# Design review: a minibinder for interferon regulatory factor 7

The target was interferon regulatory factor 7 from Durocryptodira.

Target sequence: LCHYRGSQKLRFACWLIKQINSKNYEGLRWVDKDHTQFRIPWKHTSRKDINPNDYKIFKAWAITSGKYNEKLKDLAKWKTNFRCALRSTNMFLMVQDNSKTSEDPHKVYKIISPSPDAVTAANALTTKSKDAGNTG

Starting binder sequence: SYLFLVKKFLKKGKALLKMQKKLGKYMSKKMKKKFEKAQKEYVKFVKEFEKVKDDEDKLYKLALKLEIFIEDNMDALMDIEKAKAAAEAAQ

This is the structural model for those sequences.
């Protein structure tokens, strides 16, 4: 169902860590000093109160991965693609699922590699290109 | 409209259960129990839909339940796919 190559898995993991560190995504942040666990906002797309900040990170991955269609906003598909990428890496373990709450729905993931530095080193080996051409 | 969304989610949920069933030989005992519970839950969602399809507020609440069901069953399918990959690697 979800099909990801080994090099694509490292690309997602490195990309995600950069986005967490960028602090450009409200609610996407480390939850511990050692940067071993992070939280992702995870509001269900069916909610009446959904807004652009709720799916910004999912859209960003759709753009970066080449699956974005500006004429067709499909929040559920962007979220599914992101979810598949998270699981396909085998580098992230969901340790809390708070996505069903009405206030601050989110999930918490633990990095199950020895350190974020291993992911950073893998990024240096795979590509050094600008992230998704965020020039707009 | 929530009517269209619920219909779409019911179709997706049915497809996810069908995909899990095709991988039944790779299911652990725990996975099989979870799958059986999901099948029963799906039947209840279909019955609920027939009761509420003319009520937009109730359709909204059903859509939320179905989105959760779909996410849970996408995870279940991926777990079975991992079990399949592990079984095939051990061959």

All structures here were modelled, and every effect on binding reflects a computed interface score rather than a measurement.

## 1. I68R/D75R

The I68R/D75R candidate, altered in binder helix 3, was far inferior to the starting baseline by the score. Ile68 had rested against target His44 and Lys100, while Asp75 formed salt bridges with target Arg83 and Arg87. The candidate could not be placed reliably, plausibly because both arginines brought positive charge to a basic surface.

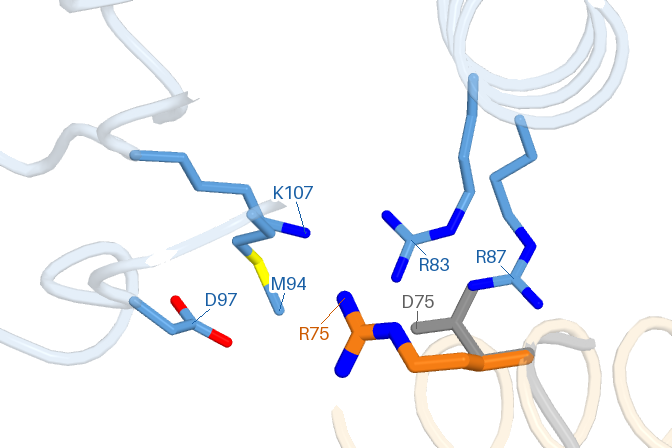
D75R is overlaid on the baseline pose, with the old side chain gray, the new one orange, and target residues including Arg83, Arg87 and Lys107 blue. Each close-up shows one of several predicted models, with close polar atoms joined by dashes; the description keeps to bonds found in a majority of the models.

## 2. M74K/E81D

Predicted affinity was much lower with M74K/E81D in helix 3. Met74 had contacted target Thr80, and Glu81 had hydrogen-bonded to the backbone of target Leu1. No dependable binding mode emerged; either lysine's charge or aspartate's shorter reach could have been responsible.

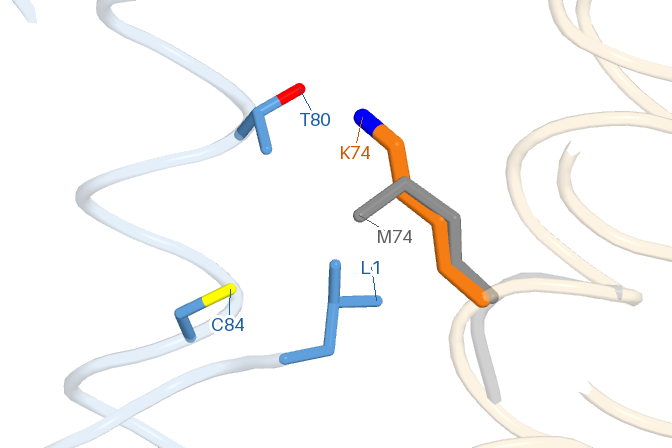
M74K is superimposed on the baseline pose near target Leu1, Thr80 and Cys84.

## 3. Y60K/L64M

Y60K/L64M, earlier in helix 3, was expected to reduce affinity sharply. Tyr60 had lain against target Arg47 and Lys48, hydrogen-bonding to the latter's backbone, and Leu64 had met target Ser46 and Arg47. The new arrangement was uncertain, but trading an aromatic ring for lysine beside two basic residues seemed the likelier problem.

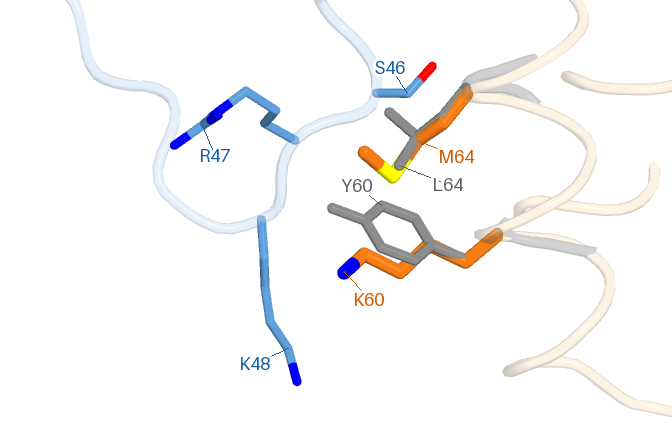
Y60K/L64M is shown with target Ser46, Arg47 and Lys48.

## 4. F9N

The helix 1 change F9N gave much lower predicted affinity. Phe9 had only grazed target Ser46, so its contacts did not explain the result or the lack of a reliable pose. The ring may instead have supported the binder's own fold.

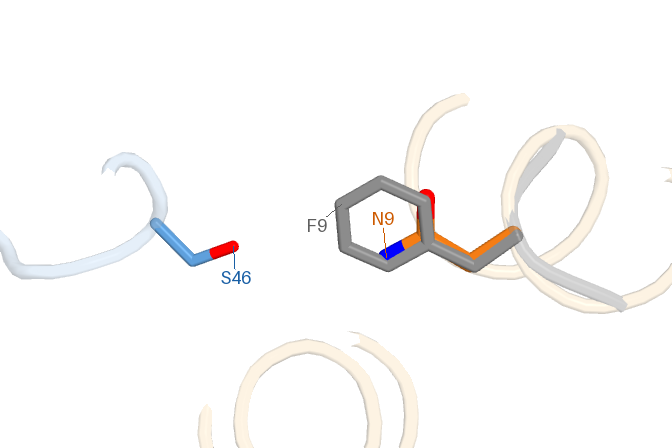
F9N is overlaid on the baseline pose beside target Ser46.

## 5. A63R

With A63R in helix 3, the candidate was inferior by the score. Alanine had scarcely reached target Ser46, whereas arginine packed against it and formed a hydrogen bond. However, binder Asp57 lost its salt bridge to target Lys48, which, with the added positive charge, may have outweighed that gain.

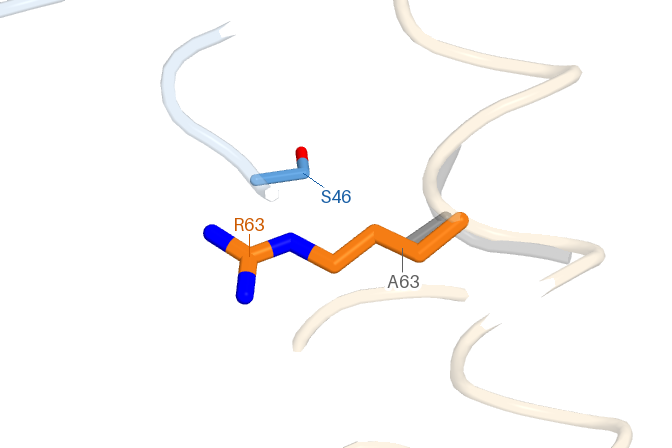
A63R appears next to target Ser46.

## 6. E71M

E71M, in the middle of helix 3, was expected to reduce affinity greatly. Glu71 had formed salt bridges with target Lys79 and Arg83 and a hydrogen bond with target Trp42. Methionine, similar in size but neutral, yielded no trustworthy complex, suggesting that this site depended on the carboxylate.

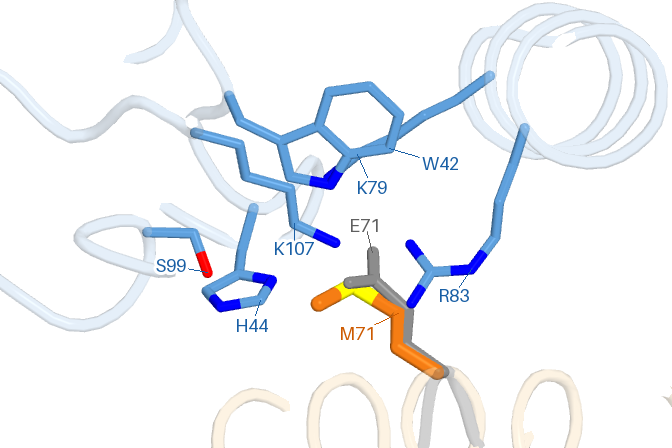
E71M is laid onto the baseline pose among target Trp42, Lys79, Arg83 and their neighbors.

## 7. E67A/L77A

Two helix 3 changes, E67A/L77A, left the candidate far inferior by the score. Glu67 had hydrogen-bonded to the backbones and side chains of target Thr45 and Ser46 and paired with target Lys79; Leu77 had touched target Leu1. The candidate's placement was unresolved. Removing the glutamate network probably cost more, although the changes were not separated.

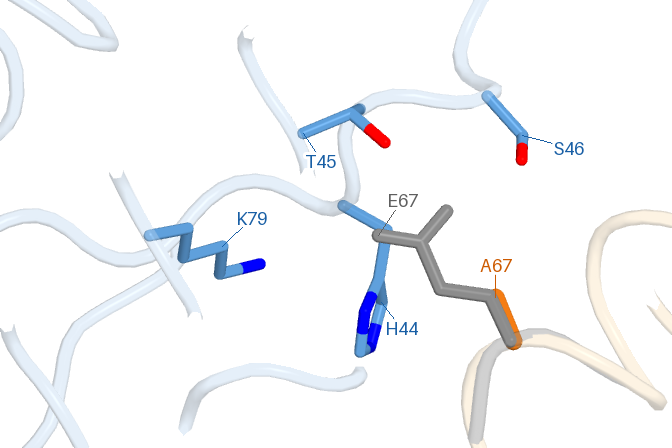
E67A is superimposed on the baseline pose with target His44, Thr45, Ser46 and Lys79.

## 8. I68S/K82Q

Predicted affinity was higher with I68S/K82Q in helix 3, and this candidate became the baseline. Ser68 replaced isoleucine's packing against target His44 with a hydrogen bond and stayed against target Lys100. Gln82 gave up lysine's hydrogen bond to target Asn90 but removed a positive charge near target Arg87. The new polar contact, the relieved repulsion or both could have helped.

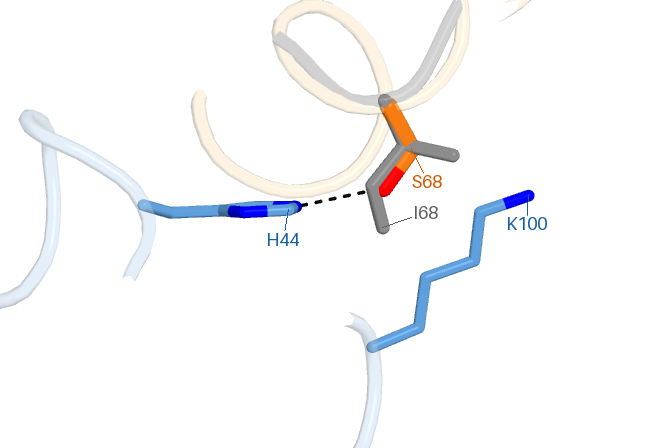
I68S is shown with target His44 and Lys100.

## 9. E71D

Shortening a helix 3 acid through E71D was expected to enhance affinity, and the change was carried forward. Glu71 had bridged to target Lys79 and Arg83; Asp71 paired with target Arg83 and Lys107 and hydrogen-bonded to Trp42. Binder Met74 also gained packing against target Arg83. The shorter side chain apparently positioned its charge better, despite approaching target Asp97.

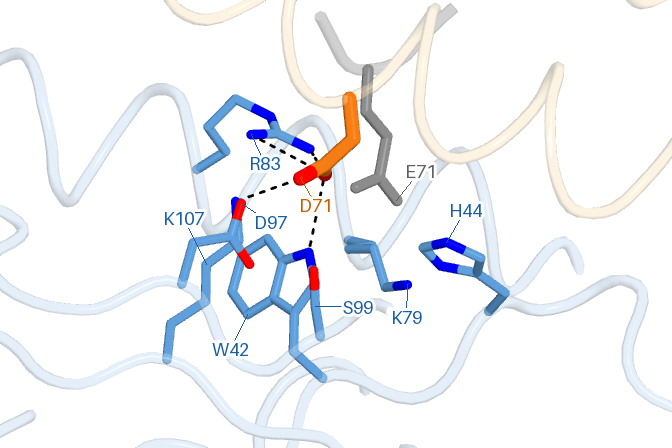
E71D appears among target residues including Trp42, Lys79, Arg83, Asp97 and Lys107.

## 10. S68N/M74N

The helix 3 pair S68N/M74N was far inferior to the new baseline by the score. Asn68 still hydrogen-bonded to target His44 but left Lys100, and Asn74 lost methionine's packing against target Arg83. Binder Asp71 also switched from target Lys107 to Lys79. Lost nonpolar contact and the rearranged salt bridge were both plausible causes.

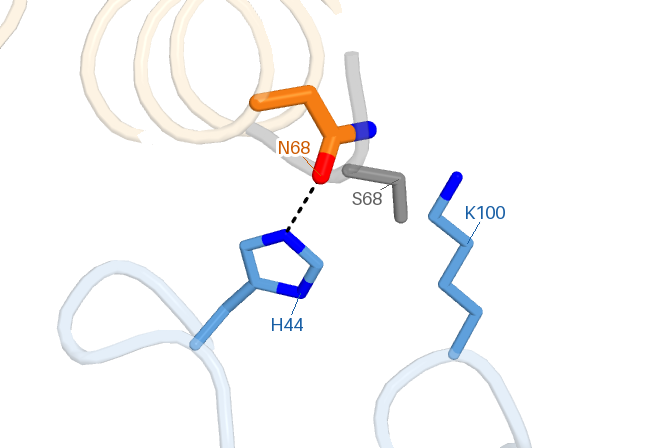
S68N is drawn beside target His44 and Lys100.

## 11. L5Q/D72T

Combining changes in helices 1 and 3, L5Q/D72T lowered predicted affinity. Gln5 kept leucine's contact with target Ser46 and added a hydrogen bond. Thr72 removed an acid near target Asp97 but sacrificed the salt bridge to target Lys100, which may have been worth more than either gain.

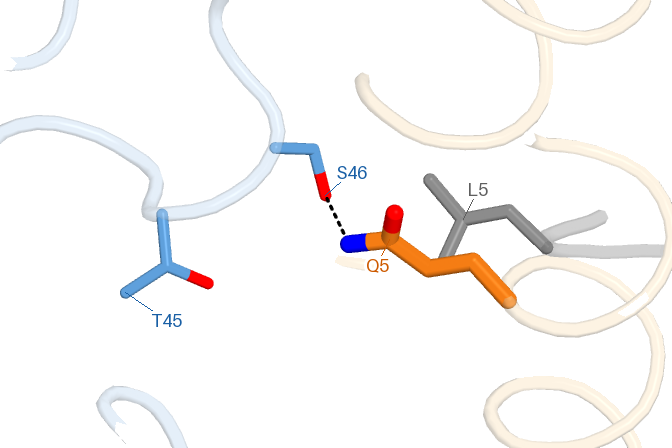
L5Q is shown near target Thr45 and Ser46.

## 12. Y2P/E67A

A large reduction in affinity was expected from Y2P/E67A, in helices 1 and 3. Tyr2 had leaned on target Lys48, and Glu67 had held the target loop at Thr45 and Ser46. As with the earlier E67A candidate, no convincing pose was found. This pointed to the shared change, although proline could also have contributed.

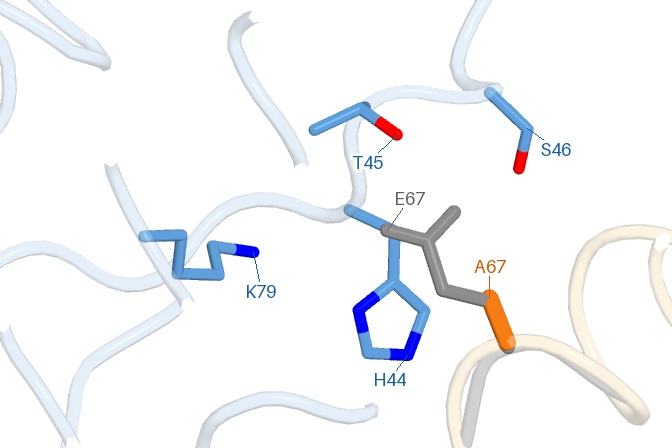
E67A is overlaid on the baseline pose near target His44, Thr45, Ser46 and Lys79.

## 13. D75Q/M78S

Predicted affinity was far lower for D75Q/M78S in helix 3. Neutral Gln75 lost aspartate's salt bridges to target Arg83, Arg87 and Lys107. Met78 had covered target Leu1, Cys2, Arg83 and Arg87, whereas the small serine merely brushed Cys2. Charge pairing and packing disappeared together, leaving their separate costs unknown.

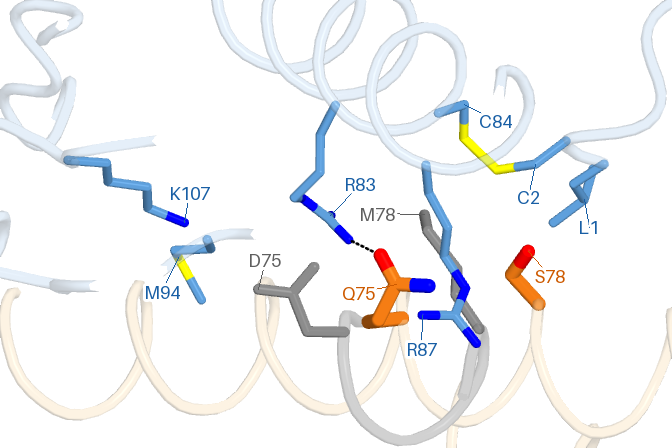
D75Q/M78S appears with target residues including Leu1, Cys2, Arg83, Arg87 and Lys107.

## 14. D75K

The charge reversal D75K in helix 3 was greatly inferior by the score. It put a cation where aspartate had engaged target Arg83, Arg87 and Lys107, and the complex could no longer be modelled with confidence. Made alone, this change supported the inference that the basic cluster favored an acid here.

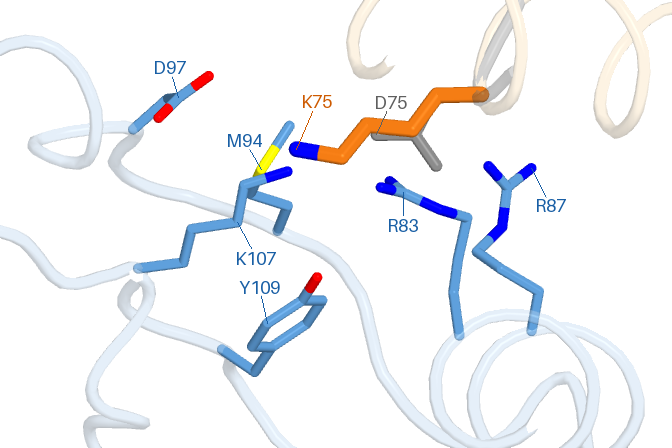
D75K is laid onto the baseline pose near target Arg83, Arg87, Lys107 and their neighbors.

## 15. A63L/L64M

The adjacent helix 3 changes A63L/L64M were superior by the score and joined the baseline. Leu63 packed against target Ser46, which alanine had hardly reached, without the charge that arginine had brought. Met64 retained leucine's contacts with target Ser46 and Arg47, adding packing and a backbone hydrogen bond to His44.

Binder Ser68 also gained a backbone hydrogen bond to target His44, while binder Leu5 and Phe9 lost their packing against target Ser46. A closer fit between helix 3 and this loop probably helped, though neither change could be credited alone.

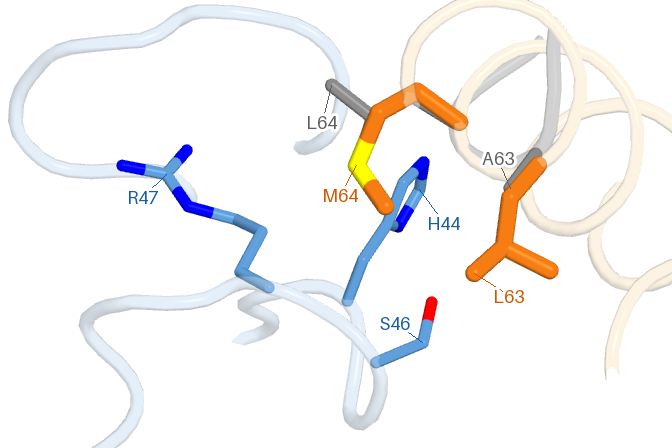
A63L/L64M is shown against target His44, Ser46 and Arg47.

## 16. D71E

Restoring the original helix 3 glutamate with D71E was expected to reduce affinity. Glu71 kept target Trp42 and Arg83 as partners but exchanged Lys107 for Lys79, and binder Met74 lost its packing against target Arg83. This mirrored candidate 9, again suggesting that aspartate's length suited the site better.

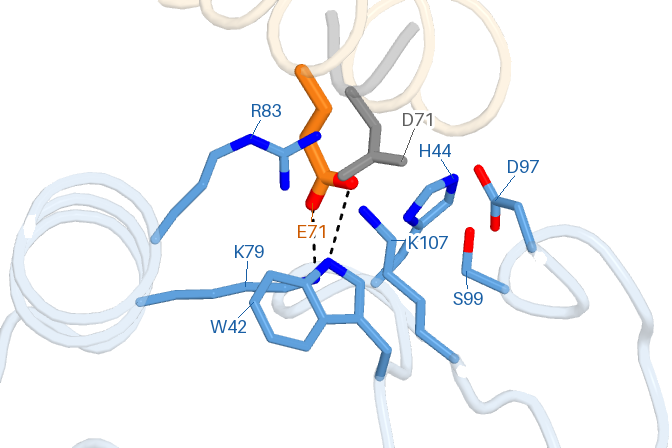
D71E is drawn among target residues including Trp42, Lys79, Arg83 and Lys107.

## 17. D79G

With D79G in helix 3, predicted affinity was much lower. Asp79 had formed a salt bridge with target Arg87, with which glycine made only marginal contact. The lost charge pair was a likely cause, and glycine may also have loosened the helix.

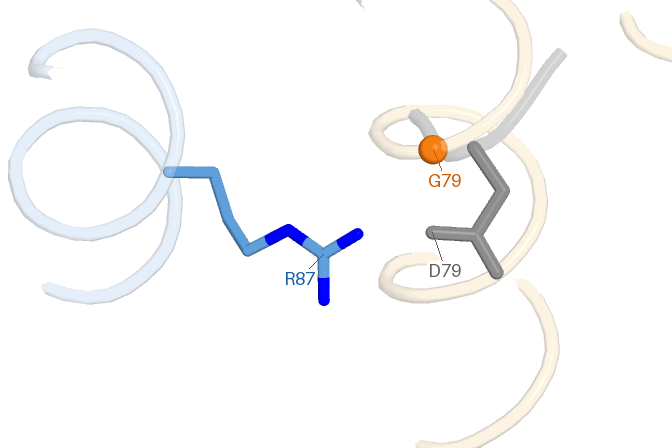
D79G appears beside target Arg87.

## The final design and what the predictions favor

Candidate 15 was the best design, carrying A63L/L64M/I68S/E71D/K82Q. It was far superior to the start by the score, and its interface was modelled with confidence.

Final binder sequence: SYLFLVKKFLKKGKALLKMQKKLGKYMSKKMKKKFEKAQKEYVKFVKEFEKVKDDEDKLYKLLMKLESFIDDNMDALMDIEQAKAAAEAAQ

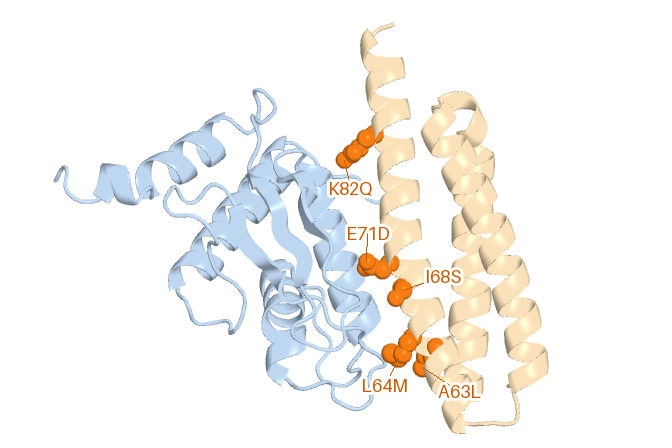
The final complex is shown with the target pale blue, the binder pale orange, and side chains that differ from the start as orange spheres.

The predictions favor an acidic face on binder helix 3 against the target's basic surface. Single changes gave the clearest evidence: binder position 71 needs an acid, preferably aspartate, facing target Arg83 and Lys107, while aspartates at 75 and 79 suit the patch around target Arg87. Paired changes also supported keeping binder Glu67 for hydrogen bonds to target Thr45 and Ser46, and binder Asp72 for target Lys100.

Around these acids, the models favor substantial uncharged side chains: binder Tyr60, Leu63 and Met64 along the target loop from His44 to Lys48, and binder Met74 and Met78 against the target helix bearing Arg83. Small polar Ser68 and neutral Gln82 were favored together in the binder. These preferences rest mostly on combined changes, so each is less certain individually.

The predictions argue against adding lysine or arginine to the binding face, removing its central acids, shrinking its methionines to small polar residues, or making binder Phe9 polar. An extra hydrogen bond to target Ser46 did not appear to repay a lost salt bridge.